# Side-chain replacements in a minibinder against a Bacteroidota antitoxin domain protein

The target was the antitoxin Xre/MbcA/ParS-like toxin-binding domain-containing protein from Bacteroidota.

Target sequence, possibly a single domain of the protein: MGKLEQYFKGEESWIKYSNLFGEDWTNSNFQLKLLEKCNGKLDIAKVIFYHLGENSLKWMDSNVPALDDLTPLECLNDEKLINRLKECLHRFP

Starting minibinder, 91 residues: SEKERQKELKKLSKEHRKISDEILEVALKGGDPKKIIELFKKLNEVKEELSVLQGGDKIEFSTYKINDDKDTIDAMWYAIDDLLKFLGLIN

Structure prediction before any mutation:
């Protein structure tokens, strides 16, 4: 159908969701590199690390079909695309 | 108590990880749709419990609500497929 960002439920809902994943965040060297790759967006970095672990940095540079073949990194440059990334992550198992 | 809350948080987080891994394992082995839908329902229940335990409202995953809704089931399959392709486990 359309792009995932149209299903985004808003920032308040996203922040509540992202807070579910704080337990694994220990500020390890890897996690701090991921945070930097995410432009300092701790909410996004926590959710990515929870789902992808050691694969997080590689995923940030991979073309993702659910993002309309953009990379997660490319999505950080635009608020509409940030919402697309957040919705994509919200749908992961 | 806060100590008991943190213990339950860790327990639920581990349960979430276990169910998530099982969904991907079942999908990789041929993916019985009924089993995967059942596992997704359990996963969403754990996510709701985690949200409540952290002082939040129940998060309604309306776009992820696993019931009879074909669009929700399709979105679930797309997310699984994307992740397995990324991990190099399927083509």
């Amino acid at each position: 159908m359309g792009k995932l960002e149209q299903y985004f439920k808003g920032e308040e809902s996203w922040i509540k969701y992202s807070n579910l994943f704080g337990e694994d965040w220990t500020n390890s060297n890897f996690q701090l590199k991921l945070l930097e790759k995410c432009n300092g967006k701790l909410d996004i970095a926590k959710v990515i690390f929870y789902h992808l672990g050691e694969n997080s940095l590689k995923w940030m540079d991979s073309n993702v079909p659910a993002l309309d073949d953009l990379t997660p990194l490319e999505c950080l440059n635009d608020e509409k695309l940030i919402n697309r990334l957040k919705e994509c992550l919200h749908r992961f198992p | 108590s806060e100590k008991e809350r943190q213990k339950e948080l860790k327990k639920l987080s581990k349960e979430h990880r276990k169910i998530s891994d099982e969904i991907l394992e079942v999908a990789l082995k041929g993916g019985d749709p009924k089993k995967i839908i059942e596992l997704f329902k359990k996963l969403n229940e754990v996510k709701e419990e985690l949200s409540v335990l952290q002082g939040g409202d129940k998060i309604e995953f309306s776009t992820y609500k696993i019931n009879d809704d074909k669009d929700t089931i399709d979105a679930m399959w797309y997310a699984i497929d994307d992740l397995l392709k990324f991990l190099g486990l399927i083509n």

All structures and changes in binding described here came from computation, and none was measured.

## F40Y

Replacing binder Phe40 with tyrosine was expected to make little difference, and the starting design was kept. The replacement added a hydroxyl to an aromatic ring in helix 2. Neither version could be placed reliably on the target, so no contacts could be compared.

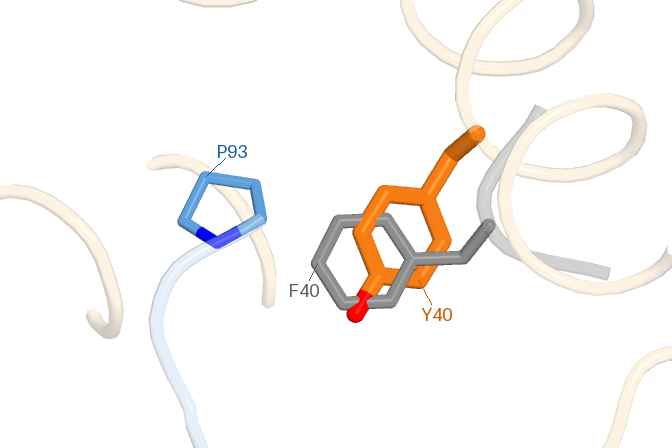
F40Y beside target Pro93, with the old side chain in gray, the new one in orange and the target in blue. Dashes in these pictures mark polar contacts in a single prediction; the text goes by what most predictions agree on, which may be fewer bonds.

## F86A

F86A made the design far more likely to bind, by the model, and this variant became the best design so far. With phenylalanine at this helix 3 position, the binder had no dependable placement. With alanine it settled onto the target, Ala86 resting against target Leu52 and Trp59. A plausible reading is that this hydrophobic patch had room for a methyl group, whereas a phenyl ring kept the helix from approaching.

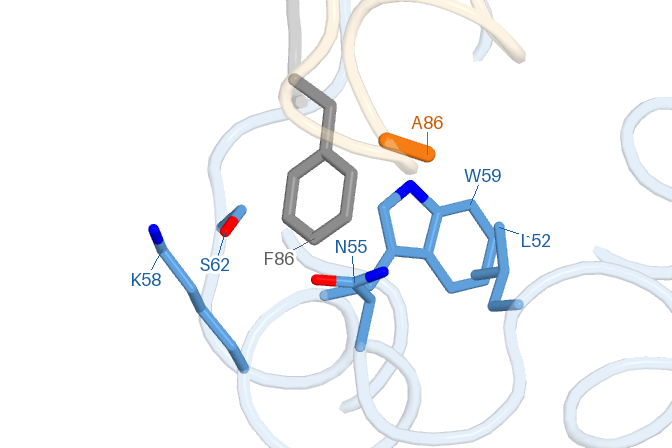
F86A with target Leu52, Asn55, Lys58, Trp59 and Ser62.

## L24K and D82M

Together, L24K and D82M were expected to hurt, and neither was kept. In helix 1, binder Leu24 had grazed target Pro93, while lysine found no lasting partner. In helix 3, Asp82 had lightly touched target Pro65, Ala66 and Phe92, and methionine lay against Cys88 and Phe92. Binder Tyr78 gained a hydrogen bond to the target Ala66 backbone, and binder Gln54 lost one to the target Asn19 backbone. Added hydrophobic contact thus did not ensure a better prediction, though neither replacement could be blamed alone.

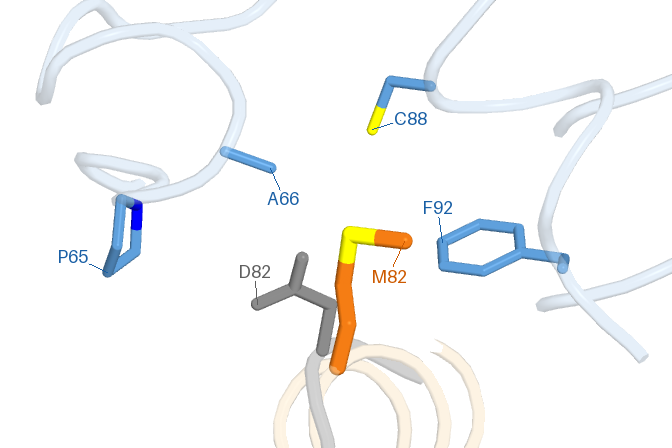
D82M with target Pro65, Ala66, Cys88 and Phe92.

## R17I and D82S

The model rated the variant with R17I and D82S far less likely to bind, and it was set aside. Binder Arg17, in helix 1, had formed a salt bridge with target Asp24 and lain against target Tyr50, hydrogen bonding to its backbone. Isoleucine, with no charge or side-chain donor, only brushed Tyr50. Binder Ser82 gained a hydrogen bond to the target Ala66 backbone, while binder Lys10 and Gln54 lost contacts with target Glu23 and Asn19, respectively. Losing the arginine's polar interactions may have contributed, but their effect was not isolated.

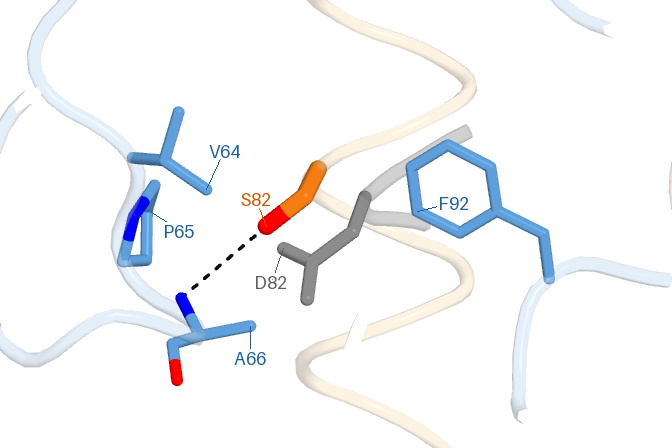
D82S with target Val64, Pro65, Ala66 and Phe92.

## S13V

S13V was expected to help and was carried forward alongside F86A. Binder Ser13, in helix 1, had skimmed target Leu20, Glu23 and Tyr50, and valine remained in light contact with Leu20 and Tyr50. Elsewhere, binder Lys47 gained a hydrogen bond to the target His90 backbone and binder Phe61 met target Lys16, while binder Gln54 lost its bond to target Asn19. The local contacts explained little, although a small nonpolar side chain may suit leucine and tyrosine neighbors better than a hydroxyl does.

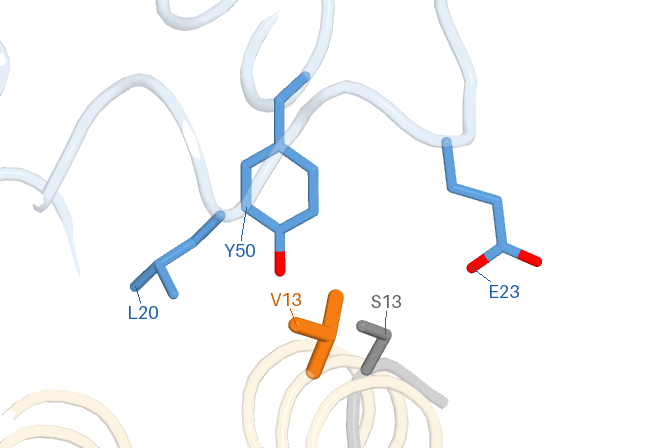
S13V with target Leu20, Glu23 and Tyr50.

## Y64E and L83F

Combining Y64E with L83F left the design less likely to bind, by the model, so both were dropped. Tyr64, in a binder loop, had leaned on target Arg91, and glutamate made no stable contact despite its complementary charge. In helix 3, Phe83 preserved the leucine's contacts with target Phe92 and Pro93 and also reached His51 and Leu52. However, binder Phe61 came away from target Lys16 and Leu20, and binder Thr63 from target Arg91. The loosened loop may have outweighed the ring's wider reach.

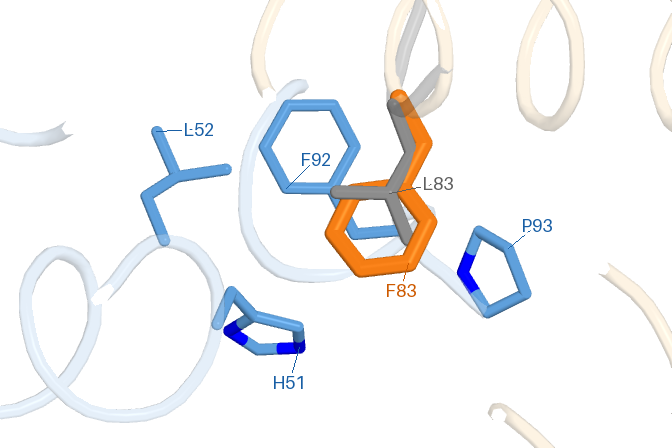
L83F with target His51, Leu52, Phe92 and Pro93.

## H16L and A79E

The pair H16L and A79E was expected to hurt greatly and was not retained. Binder His16, in helix 1, had pressed against target Tyr50 and hydrogen bonded to it, while Ala79, in helix 3, had sat against target Arg91. Neither new side chain held a contact, and the binder adopted a different pose. Removing the histidine's hydrogen bond or putting a carboxylate into a close-fitting site could each have been responsible.

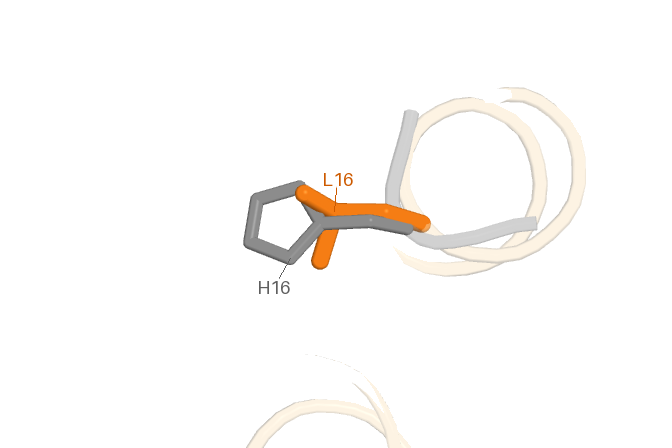
H16L, with the old binder overlaid on the new pose and no target residue near enough to draw.

## S20F

With S20F alone, the model found binding far less likely, and serine stayed. This helix 1 serine had hydrogen bonded to the backbone of Pro93, the last residue of the target sequence. Phenylalanine gave up that bond for nonpolar contact with target His51 and Pro93. Binder Lys10 lost its salt bridge to target Glu23, binder Gln54 left target Leu20, and binder Lys47 moved its hydrogen bond from the backbone of target His90 to that of Phe92. The site appeared to favor a small polar group, with a bulky ring disturbing even distant contacts.

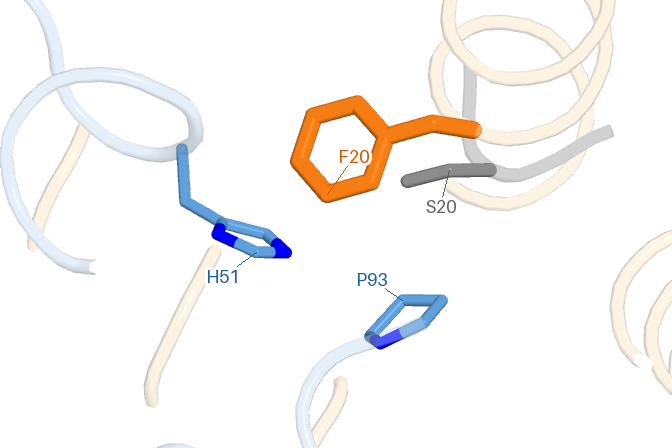
S20F with target His51 and Pro93.

## I59D and A75L

I59D and A75L were jointly expected to help, and both entered the best design so far. In the binder loop, Ile59 had no persistent contact, whereas Asp59 made a hydrogen bond through its backbone to target Lys9. Its neighbor Glu60 gained a hydrogen bond to target Ser13 and a salt bridge with target Lys16, and binder Ile23 met target Pro93. In helix 3, Leu75 only grazed target Arg91, as alanine had. The contacts suggested a better-seated loop, but the replacements were not tested separately.

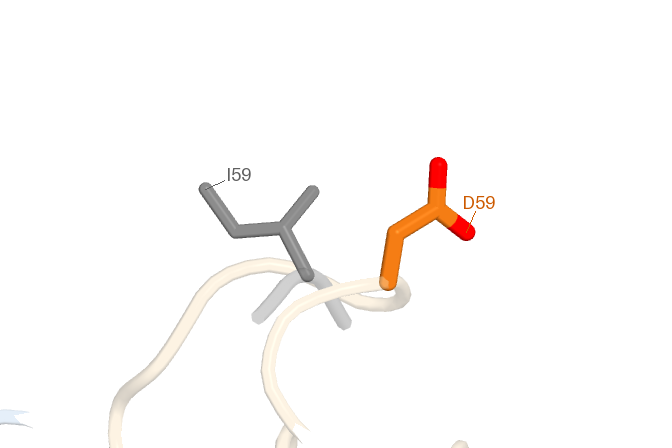
I59D, with no target residue close enough to be shown.

## Y64I

Y64I left the modelled likelihood of binding about the same, and tyrosine was retained. Binder Tyr64 had rested on target Arg91 and hydrogen bonded to its backbone. Isoleucine did neither, while binder Phe61 gained contact with target His90. Either the tyrosine's interactions contributed little or the loop compensated for their loss.

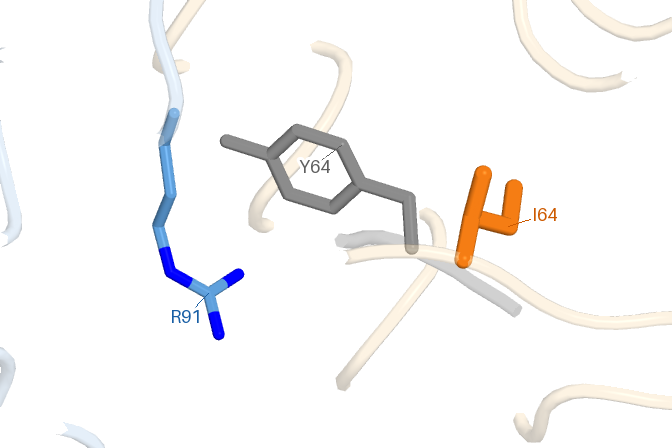
Y64I beside target Arg91.

## L83D

The replacement L83D was expected to hurt and was discarded. Binder Leu83 had covered target Phe92 and Pro93, but aspartate kept no regular contact and the binder shifted. Its loop lost backbone hydrogen bonds from Asp59 and Ser62 to target Lys9 and from Phe61 to target His90, while binder Val13 and Arg17 gained backbone bonds to target Tyr50. A short, negatively charged side chain was probably a poor match for the nonpolar rings at the target's end.

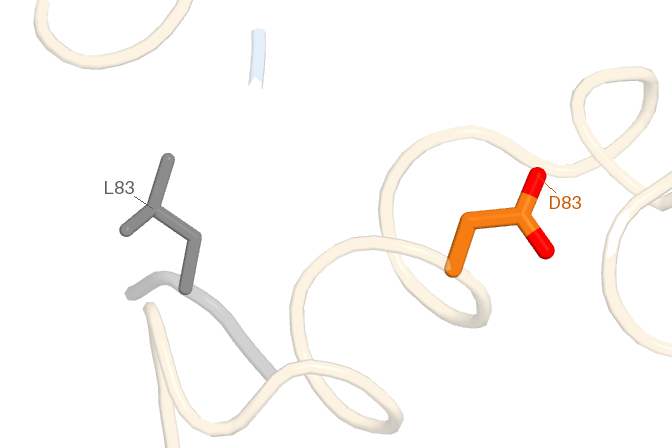
L83D, with the old binder superimposed on the new pose and no target residue within drawing range.

## A79I

A79I was expected neither to help nor to hurt, so alanine remained. Binder Ala79 had been in marginal contact with target Arg91, Phe92 and Pro93, and isoleucine fitted more closely against Arg91 and Phe92. Binder Ser20 and Asp82 gained contact with target Pro93 and Val64, respectively, while binder His16 lost its close fit against target Tyr50. The site seemed to accept a larger hydrophobic group without rewarding it.

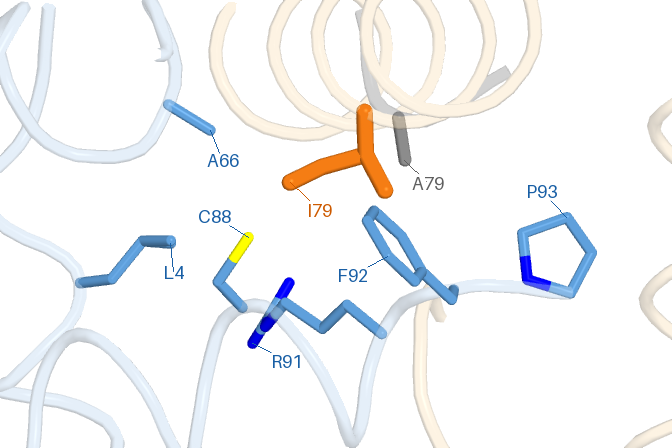
A79I with target Leu4, Ala66, Cys88, Arg91, Phe92 and Pro93.

## D82P and L87T

Binding became far less likely, by the model, with D82P and L87T, and the variant was rejected. Binder Asp82 had lain against target Pro65 and hydrogen bonded to the Ala66 backbone, whereas proline met target Val64. Binder Leu87 had contacted target Leu52, but threonine only brushed Asn55 and Lys58. The binder loop also lost backbone bonds to target His90 and Lys9. Proline lacks the amide hydrogen that a helix uses, and threonine favors helices less than leucine does, so the pair may have weakened helix 3 as well as its contacts.

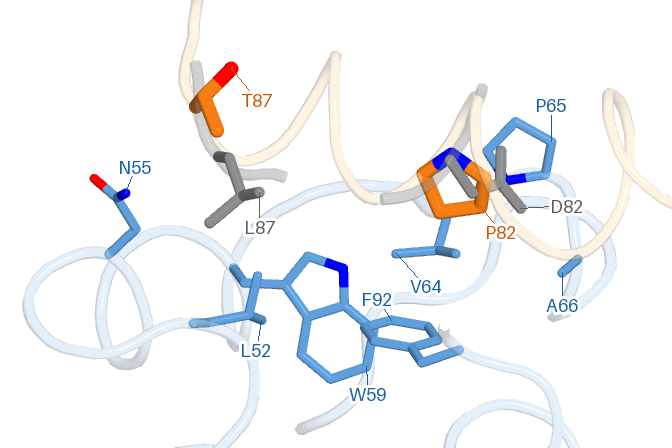
D82P and L87T with target Leu52, Asn55, Trp59, Val64, Pro65, Ala66 and Phe92.

## R17M and D82G

A variant carrying R17M and D82G was less likely to bind, by the model, and was not adopted. Binder Met17 stayed against target Tyr50 but lacked the arginine's hydrogen bond to its backbone. Binder Gly82 lost the aspartate's contacts with target Pro65 and Ala66 and merely skimmed Phe92. Binder Lys10 also lost its close fit with target Glu23. Glycine's missing side chain and its flexibility within a helix offered one explanation, although a cost from methionine could not be excluded.

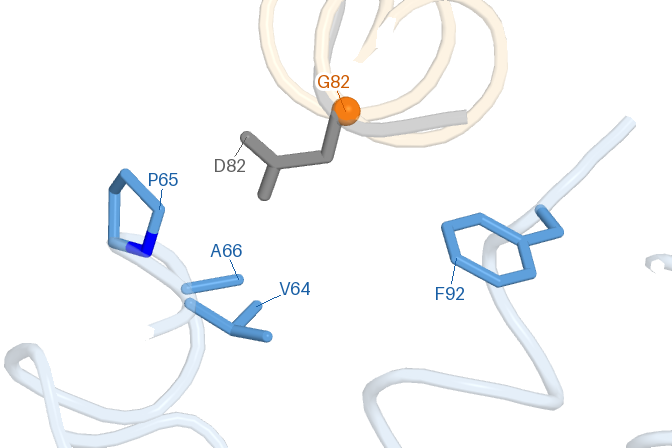
D82G with target Val64, Pro65, Ala66 and Phe92.

## E60F and L83K

Little net change was expected from E60F with L83K, and the best design so far stood. Binder Phe60 lay across target Glu12, Ser13 and Lys16 and made a backbone hydrogen bond to Ser13, giving up the glutamate's salt bridge to Lys16 and backbone bond to Lys9. Binder Lys83 still covered target Phe92 and Pro93 and added hydrogen bonds to His51 and the Pro93 backbone. Binder Arg17 gained a salt bridge with target Asp24, while binder Ser20 and Phe61 lost hydrogen bonds. Lysine's long hydrocarbon stem may have stood in for leucine as aspartate could not, though opposing effects of the two replacements were also possible.

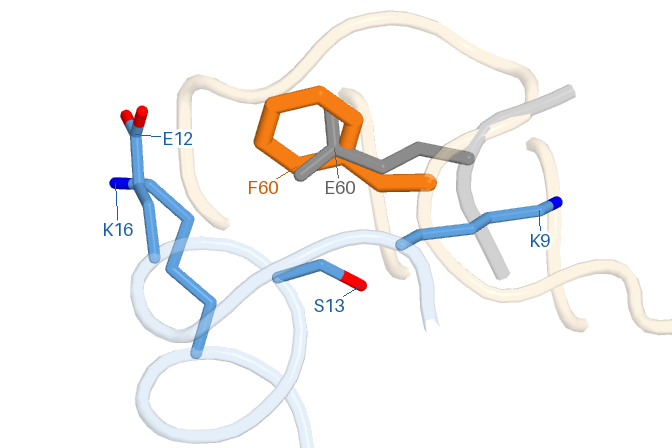
E60F with target Lys9, Glu12, Ser13 and Lys16.

## R17K

By the model, the R17K variant was about as likely to bind as the best design so far, which kept its arginine. Binder Lys17 maintained contact with target Tyr50 without the hydrogen bond to its backbone. That bond therefore appeared dispensable, at least when a long, positively charged side chain remained.

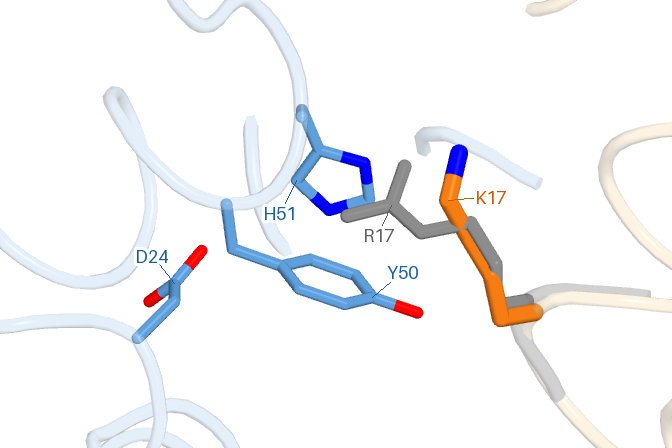
R17K with target Asp24, Tyr50 and His51.

## T63Q and L75V

T63Q and L75V together were expected to be roughly neutral and were not carried forward. In the binder loop, Thr63 had contacted target His90 and Arg91, whereas glutamine met only Arg91. Binder Val75 grazed that arginine much as leucine had. Binder Ile23 and Asp82 lost contact with target Pro93 and Pro65, respectively, and binder Tyr64 lost its hydrogen bond to target Arg91, suggesting that these interactions were not essential.

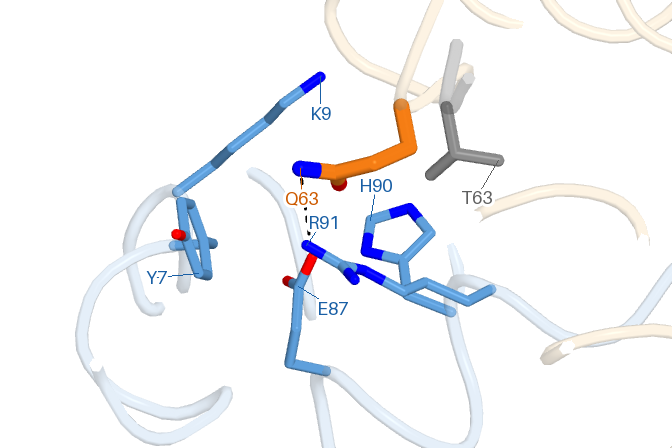
T63Q with target Tyr7, Lys9, Glu87, His90 and Arg91.

## S13V, I59D, A75L and F86A combined

The best design overall carried S13V, I59D, A75L and F86A. By the model, it was far more likely to bind than the starting design, and its interface was predicted with confidence.

Final sequence: SEKERQKELKKLVKEHRKISDEILEVALKGGDPKKIIELFKKLNEVKEELSVLQGGDKDEFSTYKINDDKDTIDLMWYAIDDLLKALGLIN

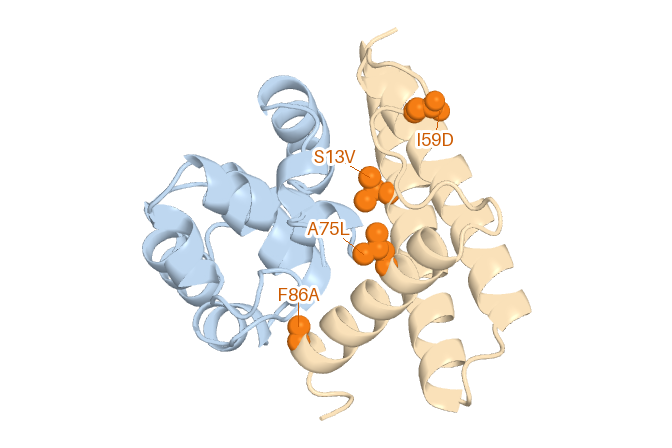
The whole final complex, with the target in pale blue, the binder in pale orange and side chains that differ from the start as orange spheres.

## What the predictions favored

In binder helix 3, the predictions most clearly favored a small side chain at position 86, with alanine against target Leu52 and Trp59 and binder Leu87 alongside. Position 83 suited a side chain with enough hydrocarbon to cover target Phe92 and Pro93. Aspartate remained the preferred residue at 82, beside target Pro65 and Ala66, although every alternative came with a second replacement.

In helix 1, they favored valine at 13 near target Leu20 and a small hydrogen-bond donor at 20 for the target Pro93 backbone, with binder His16 and arginine or lysine at 17 against target Tyr50. Helix 2 supported the interface through Phe40, Leu43, Lys47, Leu50 and Gln54. The binder loop from Asp59 to Tyr64 engaged target Lys9, Ser13, Lys16, His90 and Arg91, often through its backbone, and tolerated several side-chain changes.

The predictions argued against phenylalanine at binder positions 20 and 86 and aspartate at 83. With less certainty, because the replacements were paired, they also disfavored proline or glycine at 82, glutamate at 64 or 79, and the loss of His16 or Leu87.